Biochemist: The target is a dehydrogenase from Picrophilus torridus, possibly just one domain of it. The site is a mostly helical surface where methionines lie among charged residues.

Target sequence: MNIVEIARMPENERKSEMMDLFKNLMSKNDAEMLSSMKDLITEMCRDANENEYINLCLTNMSIVLSMDDRSLKSFIKIRMKANSELNDSYKSRDMEMIEKAMERLPENDRKRLMAAMGQ

Starting binder, a 90-residue minibinder: MDEEEKRRLIRELRELFRRKLSEFFSGNPEEREKALEEFRKELKKLVEENESDDPEVRELVKKFRRRLRFYIAYFHAYALLEEEEEEEEE

Computed backbone of the complex, before any changes:
């Protein structure tokens, strides 16, 4: 099942599938995790519409917000590194979709993600 | 502010952000802090030129100020990643 098919699922099913994907992703070393993230983001940038992308971002944010601060910061660093290794068009789209998802979060959640990104 | 003026403001805000985002990814890293300051100034000027007591306009301005804050934070974090990569290559 590819990532865009997961993004199209109803929220409960999407979150269940993403939790399994995160478990597998977090079992990898950093280089393998980075490579997997780049592939997933590339697929979303190429094939997802805006609603599908934002919905997946929100689901993923709900999962990473359950992490402790140290784990969250580590994840965000690798996630941003994955973005930084994409072509300029995909970098731009990915950043725009993350920003739009951030606008939909409760203020405290948004602030926590912002703080983790800046440290 | 009437509805036509609000739509114009929304278009100007969206165009400003689209243009500045494009400039960041195509620009060189050494000029990013200058570009961010120019972005901040351009947003400030646009907001001041369209200052209004209208609640919809105030919420619109708040939304775009928050969006700018996100982009500034993102690009500063991005610059830190680039510095780390350069140190590793040396």
């Amino acid at each position: 099942m590819n990532i865009v098919e997961i993004a199209r699922m109803p929220e409960n099913e999407r979150k269940s599938e993403m939790m399994d994907l995160f478990k597998n992703l977090m079992s990898k070393n950093d280089a393998e995790m980075l490579s997997s993230m780049k592939d997933l983001i590339t697929e979303m940038c190429r094939d997802a519409n805006e609603n599908e992308y934002i919905n997946l971002c929100l689901t993923n944010m709900s999962i990473v917000l359950s992490m402790d601060d140290r784990s969250l910061k580590s994840f965000i660093k690798i996630r941003m590194k994955a973005n930084s290794e994409l072509n300029d068009s995909y970098k731009s789209r990915d950043m725009e979709m993350i920003e739009k998802a951030m606008e939909r979060l409760p203020e405290n959640d948004r602030k926590r993600l912002m703080a983790a990104m800046g440290q | 502010m009437d509805e036509e003026e609000k739509r114009r403001l929304i278009r100007e805000l969206r165009e400003l952000f689209r243009r500045k985002l494009s400039e960041f990814f195509s620009g060189n890293p050494e000029e990013r802090e200058k570009a961010l300051e120019e972005f901040r100034k351009e947003l400030k000027k646009l907001v001041e030129e369209n200052e209004s007591d209208d609640p919809e306009v105030r919420e619109l301005v708040k939304k775009f100020r928050r969006r700018l804050r996100f982009y500034i934070a993102y690009f500063h974090a991005y610059a830190l990643l680039e510095e780390e990569e350069e140190e590793e290559e040396e």

How do they meet?

Structural biologist: Every structure and outcome here is a computer prediction, with no laboratory measurement behind it. The binder's third helix lays F70, Y71, Y74, F75 and Y78 across the site, while L21 and F25 reach the target's M95 from the first helix.

Biochemist: What does A73L + E84K do?

Structural biologist: The pair is predicted to be harmful. Leucine reaches the target's M114 and M117, which alanine only grazes, but lysine replaces a salt bridge to the target's K77 with like charges. Repulsion may outweigh the added packing.

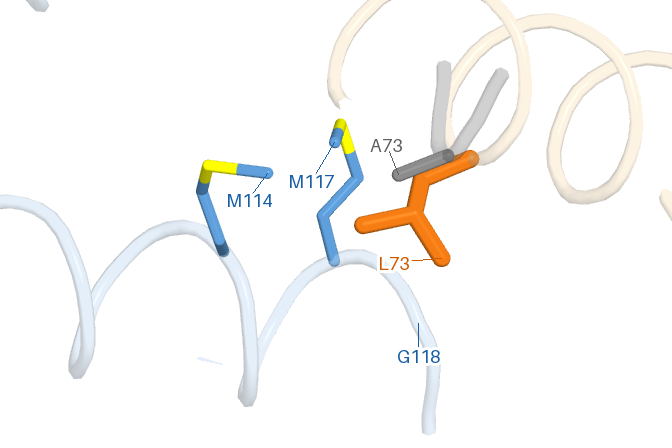
A73L near target M114, M117 and G118, with the old side chain gray, the new one orange and target residues blue. These views use one predicted model apiece and draw its polar contacts as dashes; some don't hold up in repeat predictions, and the text doesn't count them.

Biochemist: And F70P + F75R?

Structural biologist: They are predicted to be severely damaging, and the binder has no reliable placement. Its F70 had covered the target's I98, E99, M102, M114 and M117, and its F75 had touched M95. Proline can disrupt a helix and arginine brings charge to a greasy spot, so either could be responsible.

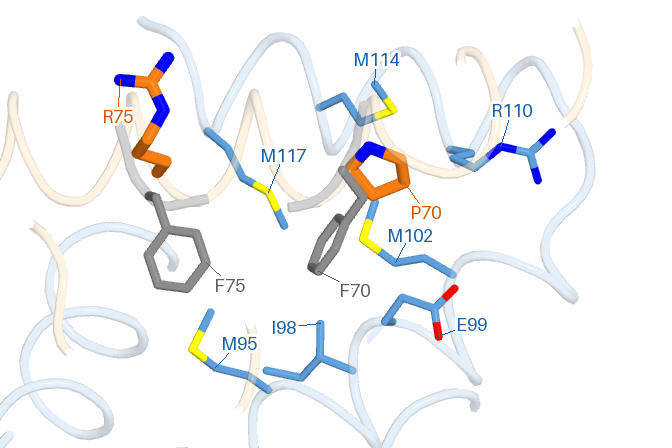
F70P + F75R with target M95, I98, M102, M114 and M117.

Biochemist: What about F25Y + K63Y + Y74D?

Structural biologist: Predicted binding is greatly reduced, again without a trustworthy arrangement. Originally F25 meets the target's K91, S92 and M95, K63 skims E103, and Y74 lies against M80, M95 and M117 while hydrogen bonding to N83. Aspartate among methionines is my suspect, though it isn't tested alone.

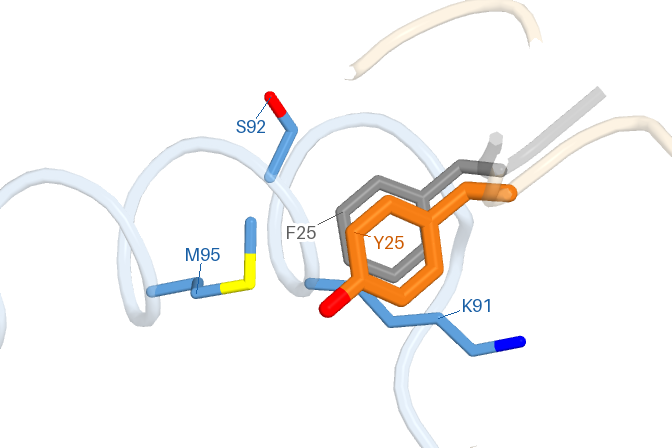
F25Y laid onto the earlier design's pose, near target K91, S92 and M95.

Biochemist: How does A73V + L80K fare?

Structural biologist: This is predicted to be helpful and becomes the best design so far. Valine fills in against the target's M114 and M117, and lysine hydrogen bonds to the backbone of the target's Q119, where leucine had no lasting contact. Either or both may contribute.

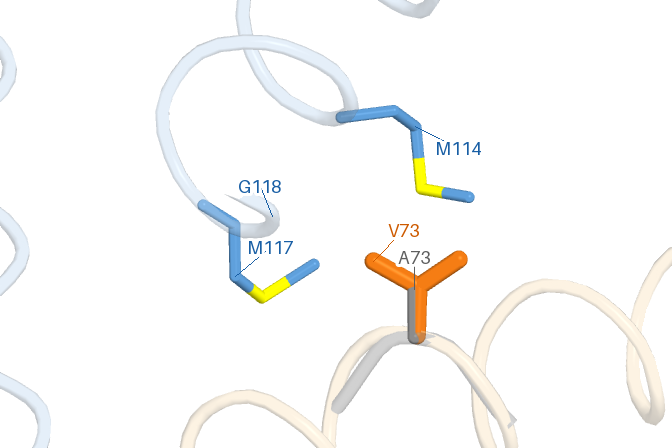
A73V beside target M114, M117 and G118.

Biochemist: Then S22V + F75M + Y78H, on top of that?

Structural biologist: Predicted binding is reduced. Methionine loses phenylalanine's contact with the target's M95. Histidine still touches the target's S84 but lacks tyrosine's hydrogen bond to K91. Binder position 22 stays off the interface, so the other edits are likelier causes.

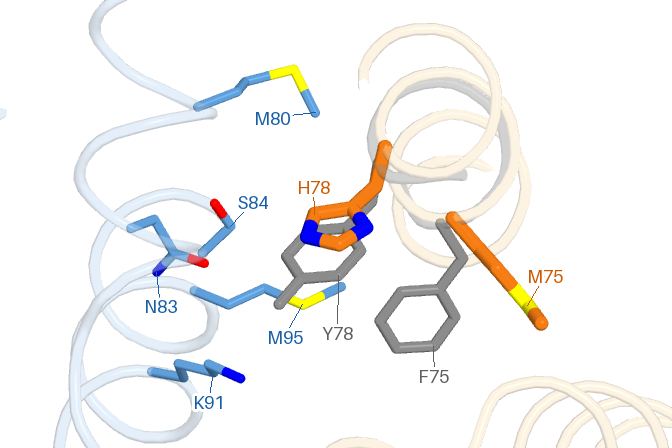
Y78H + F75M with target M80, N83, S84, K91 and M95.

Biochemist: What happens with Y74W alone?

Structural biologist: It is predicted to be advantageous and joins the best design so far. Tryptophan keeps the target's M80, M95 and M117, adds I98, and rests against N83. The binder's Y78 takes over the hydrogen bond to N83, releasing K91, while its A77 loosens its contacts. The larger ring probably fills this hydrophobic patch better.

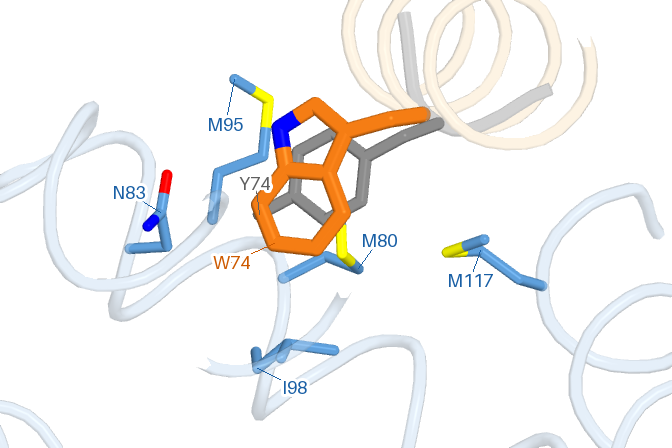
Y74W among target M80, N83, M95, I98 and M117.

Biochemist: And F70M?

Structural biologist: That edit is predicted to be very harmful. Methionine retains the target's E99, M102 and M114 but loses M95, I98 and M117. A flexible chain, although hydrophobic, apparently cannot cover what the flat ring does.

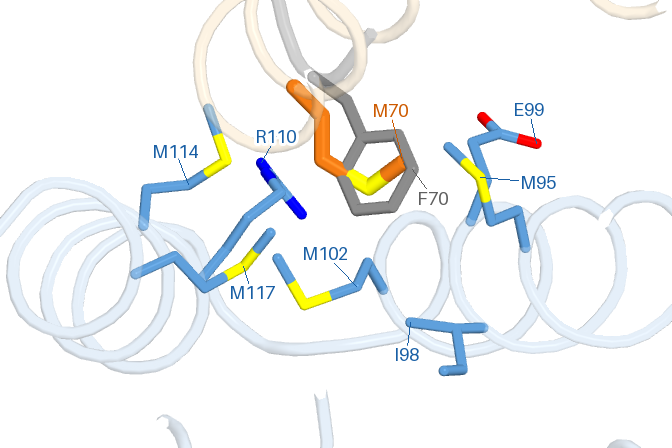
F70M with target M95, I98, E99, M102, M114 and M117.

Biochemist: What of R67H + E84D?

Structural biologist: Predicted binding is sharply reduced. Histidine hydrogen bonds to the target's E99 and E103, where arginine formed salt bridges. Aspartate still pairs with the target's K77, which points toward the lost positive charge without proving it.

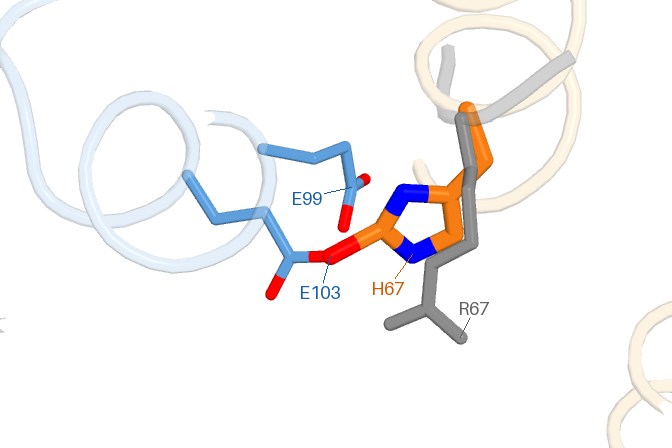
R67H facing target E99 and E103.

Biochemist: How about F70R + Y78E?

Structural biologist: Together they are predicted to be highly damaging, leaving no dependable binding position. Charges replace the ring in the patch around the target's I98 and M102 and the ring against its M80, N83 and S84. Burying charge there is plausibly costly.

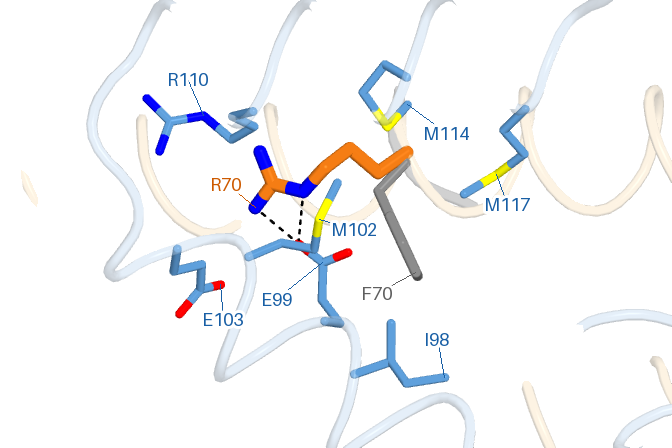
F70R near target I98, E99, M102, R110, M114 and M117.

Biochemist: Where does A77N + K80E + E84D come out?

Structural biologist: It is predicted to be harmful. Asparagine improves on alanine's faint contacts, touching the target's M80 and hydrogen bonding to the M117 backbone. However, glutamate forfeits lysine's bonds to the target's G118 and Q119 backbone, and aspartate this time misses K77. Those losses may dominate.

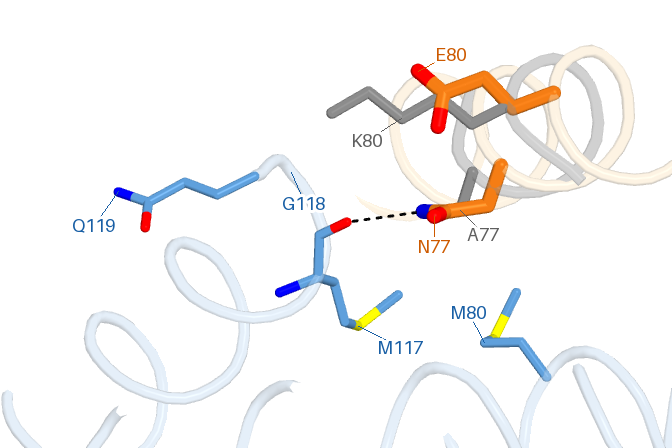
A77N + K80E beside target M80, M117, G118 and Q119.

Biochemist: And the binder's E85->N?

Structural biologist: It is predicted to be harmless, with no real gain, and isn't kept. A salt bridge to the target's K81 disappears, but so does a like-charge encounter with the target's own E85. The effects may cancel.

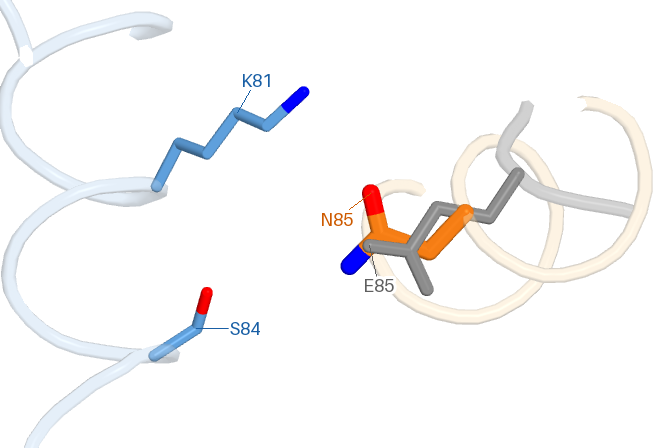
E85N near target K81 and S84.

Biochemist: What does W74M do?

Structural biologist: Predicted binding is strongly reduced. Methionine still reaches the target's M80, M95 and M117, but not N83 or I98, and the binder's L21 loses M95. With tyrosine intermediate, a broad aromatic surface seems to matter here.

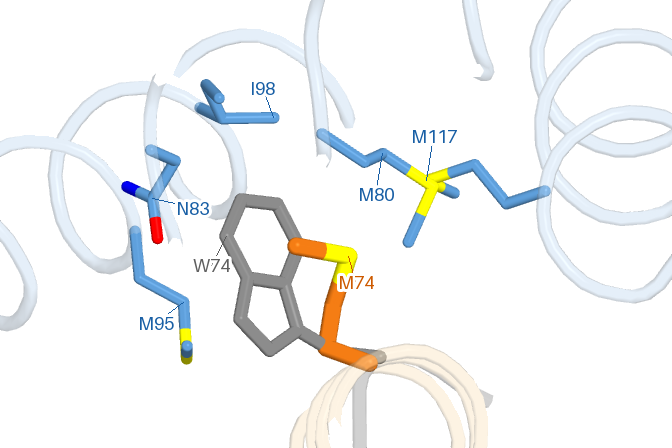
W74M among target M80, N83, M95, I98 and M117.

Biochemist: What about R67K + A77N + E89R?

Structural biologist: Predicted binding is improved, making this the best design so far. Lysine preserves the salt bridges to the target's E99 and E103. Asparagine again touches M80 and bonds to the M117 backbone, now with the binder's K80 and E84 intact. Binder position 89 has no persistent partner either way. The new hydrogen bond is a plausible cause, but no edit is isolated.

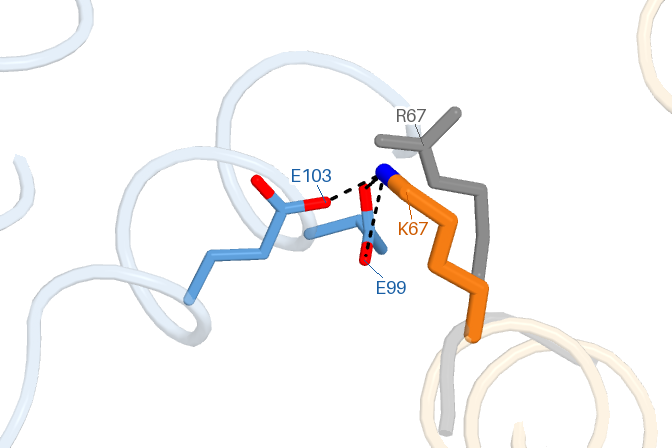
R67K facing target E99 and E103.

Biochemist: And N28P + F64L + L81I?

Structural biologist: The combination is predicted to be damaging. Isoleucine keeps the target's M80 but loses its K81. Binder positions 28, in a loop, and 64 lie off the interface, yet the binder's L21 and F25 shed contacts, perhaps because the first helix shifts.

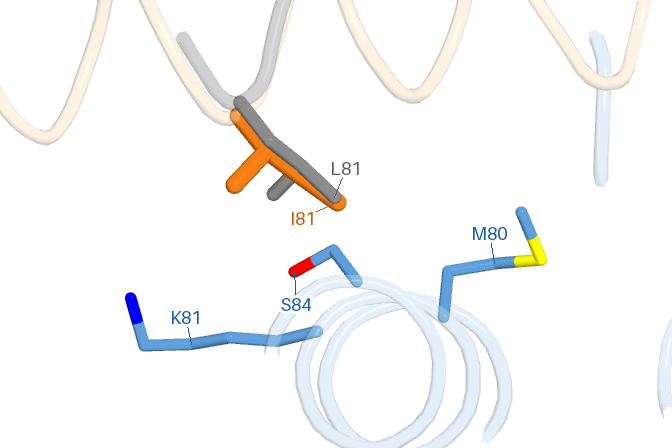
L81I near target M80, K81 and S84.

Biochemist: How does L13M fare?

Structural biologist: It is predicted to be harmful. Neither residue at this first-helix position engages the target, and the binder even gains contacts elsewhere, so the interface doesn't explain the result.

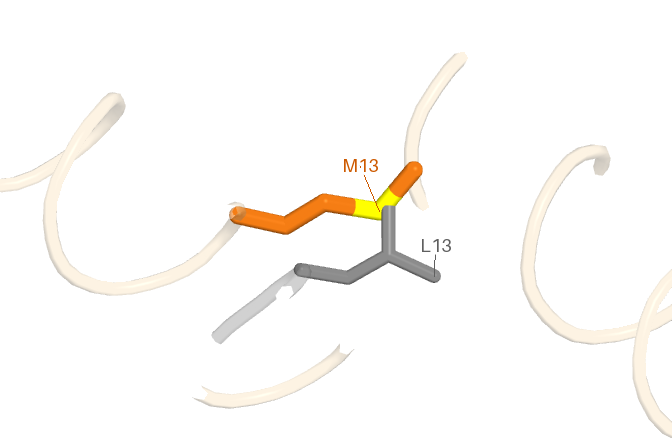
L13M, with no target residue close enough to draw.

Biochemist: And F17I?

Structural biologist: Predicted binding is greatly reduced. This first-helix position also stays clear of the target, and the contacts offer no explanation. The ring may support the binder's own fold, but that is conjecture.

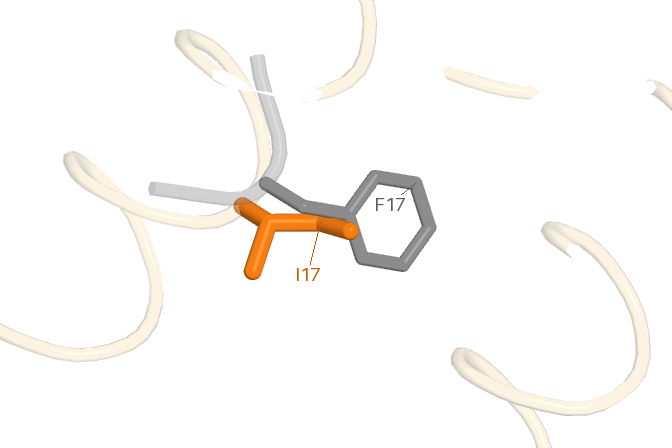
F17I, with no target residue near enough to show.

Biochemist: Which design is best overall?

Structural biologist: The one carrying R67K + A73V + Y74W + A77N + L80K + E89R. Its predicted binding is greatly improved over the start, and its interface is modelled with confidence.

Final sequence: MDEEEKRRLIRELRELFRRKLSEFFSGNPEEREKALEEFRKELKKLVEENESDDPEVRELVKKFRRKLRFYIVWFHNYAKLEEEEEEERE

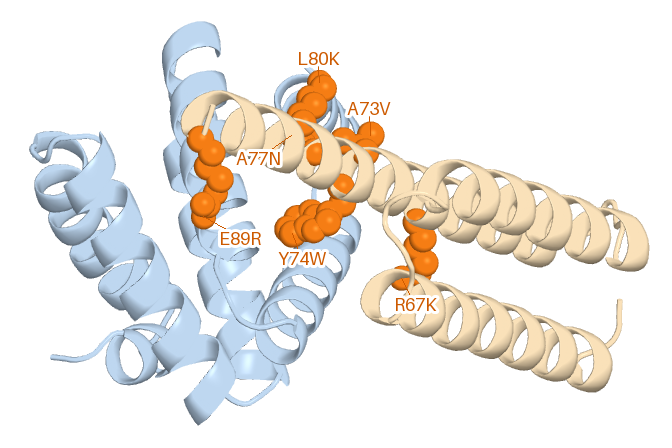
The whole final complex, with the target pale blue, the binder pale orange and side chains that differ from the start as orange spheres.

Biochemist: So what does this target want from a binder?

Structural biologist: The predictions favor large aromatics on its methionine-rich patch, most clearly phenylalanine at binder position 70 and tryptophan at 74. The binder's L21, F25, Y71 and F75 surround the target's M95, while its Y78 bonds to N83 and its L81 lies against the target's M80.

With less certainty, since these edits come in groups, they favor valine at binder position 73, backbone hydrogen-bond donors at 77 and 80, a positive side chain at 67 for the target's E99 and E103, and glutamate at 84 for the target's K77. They argue against swapping the central rings for methionine, charged residues or proline, and against altering the binder's L13 or F17 merely because they don't touch the target.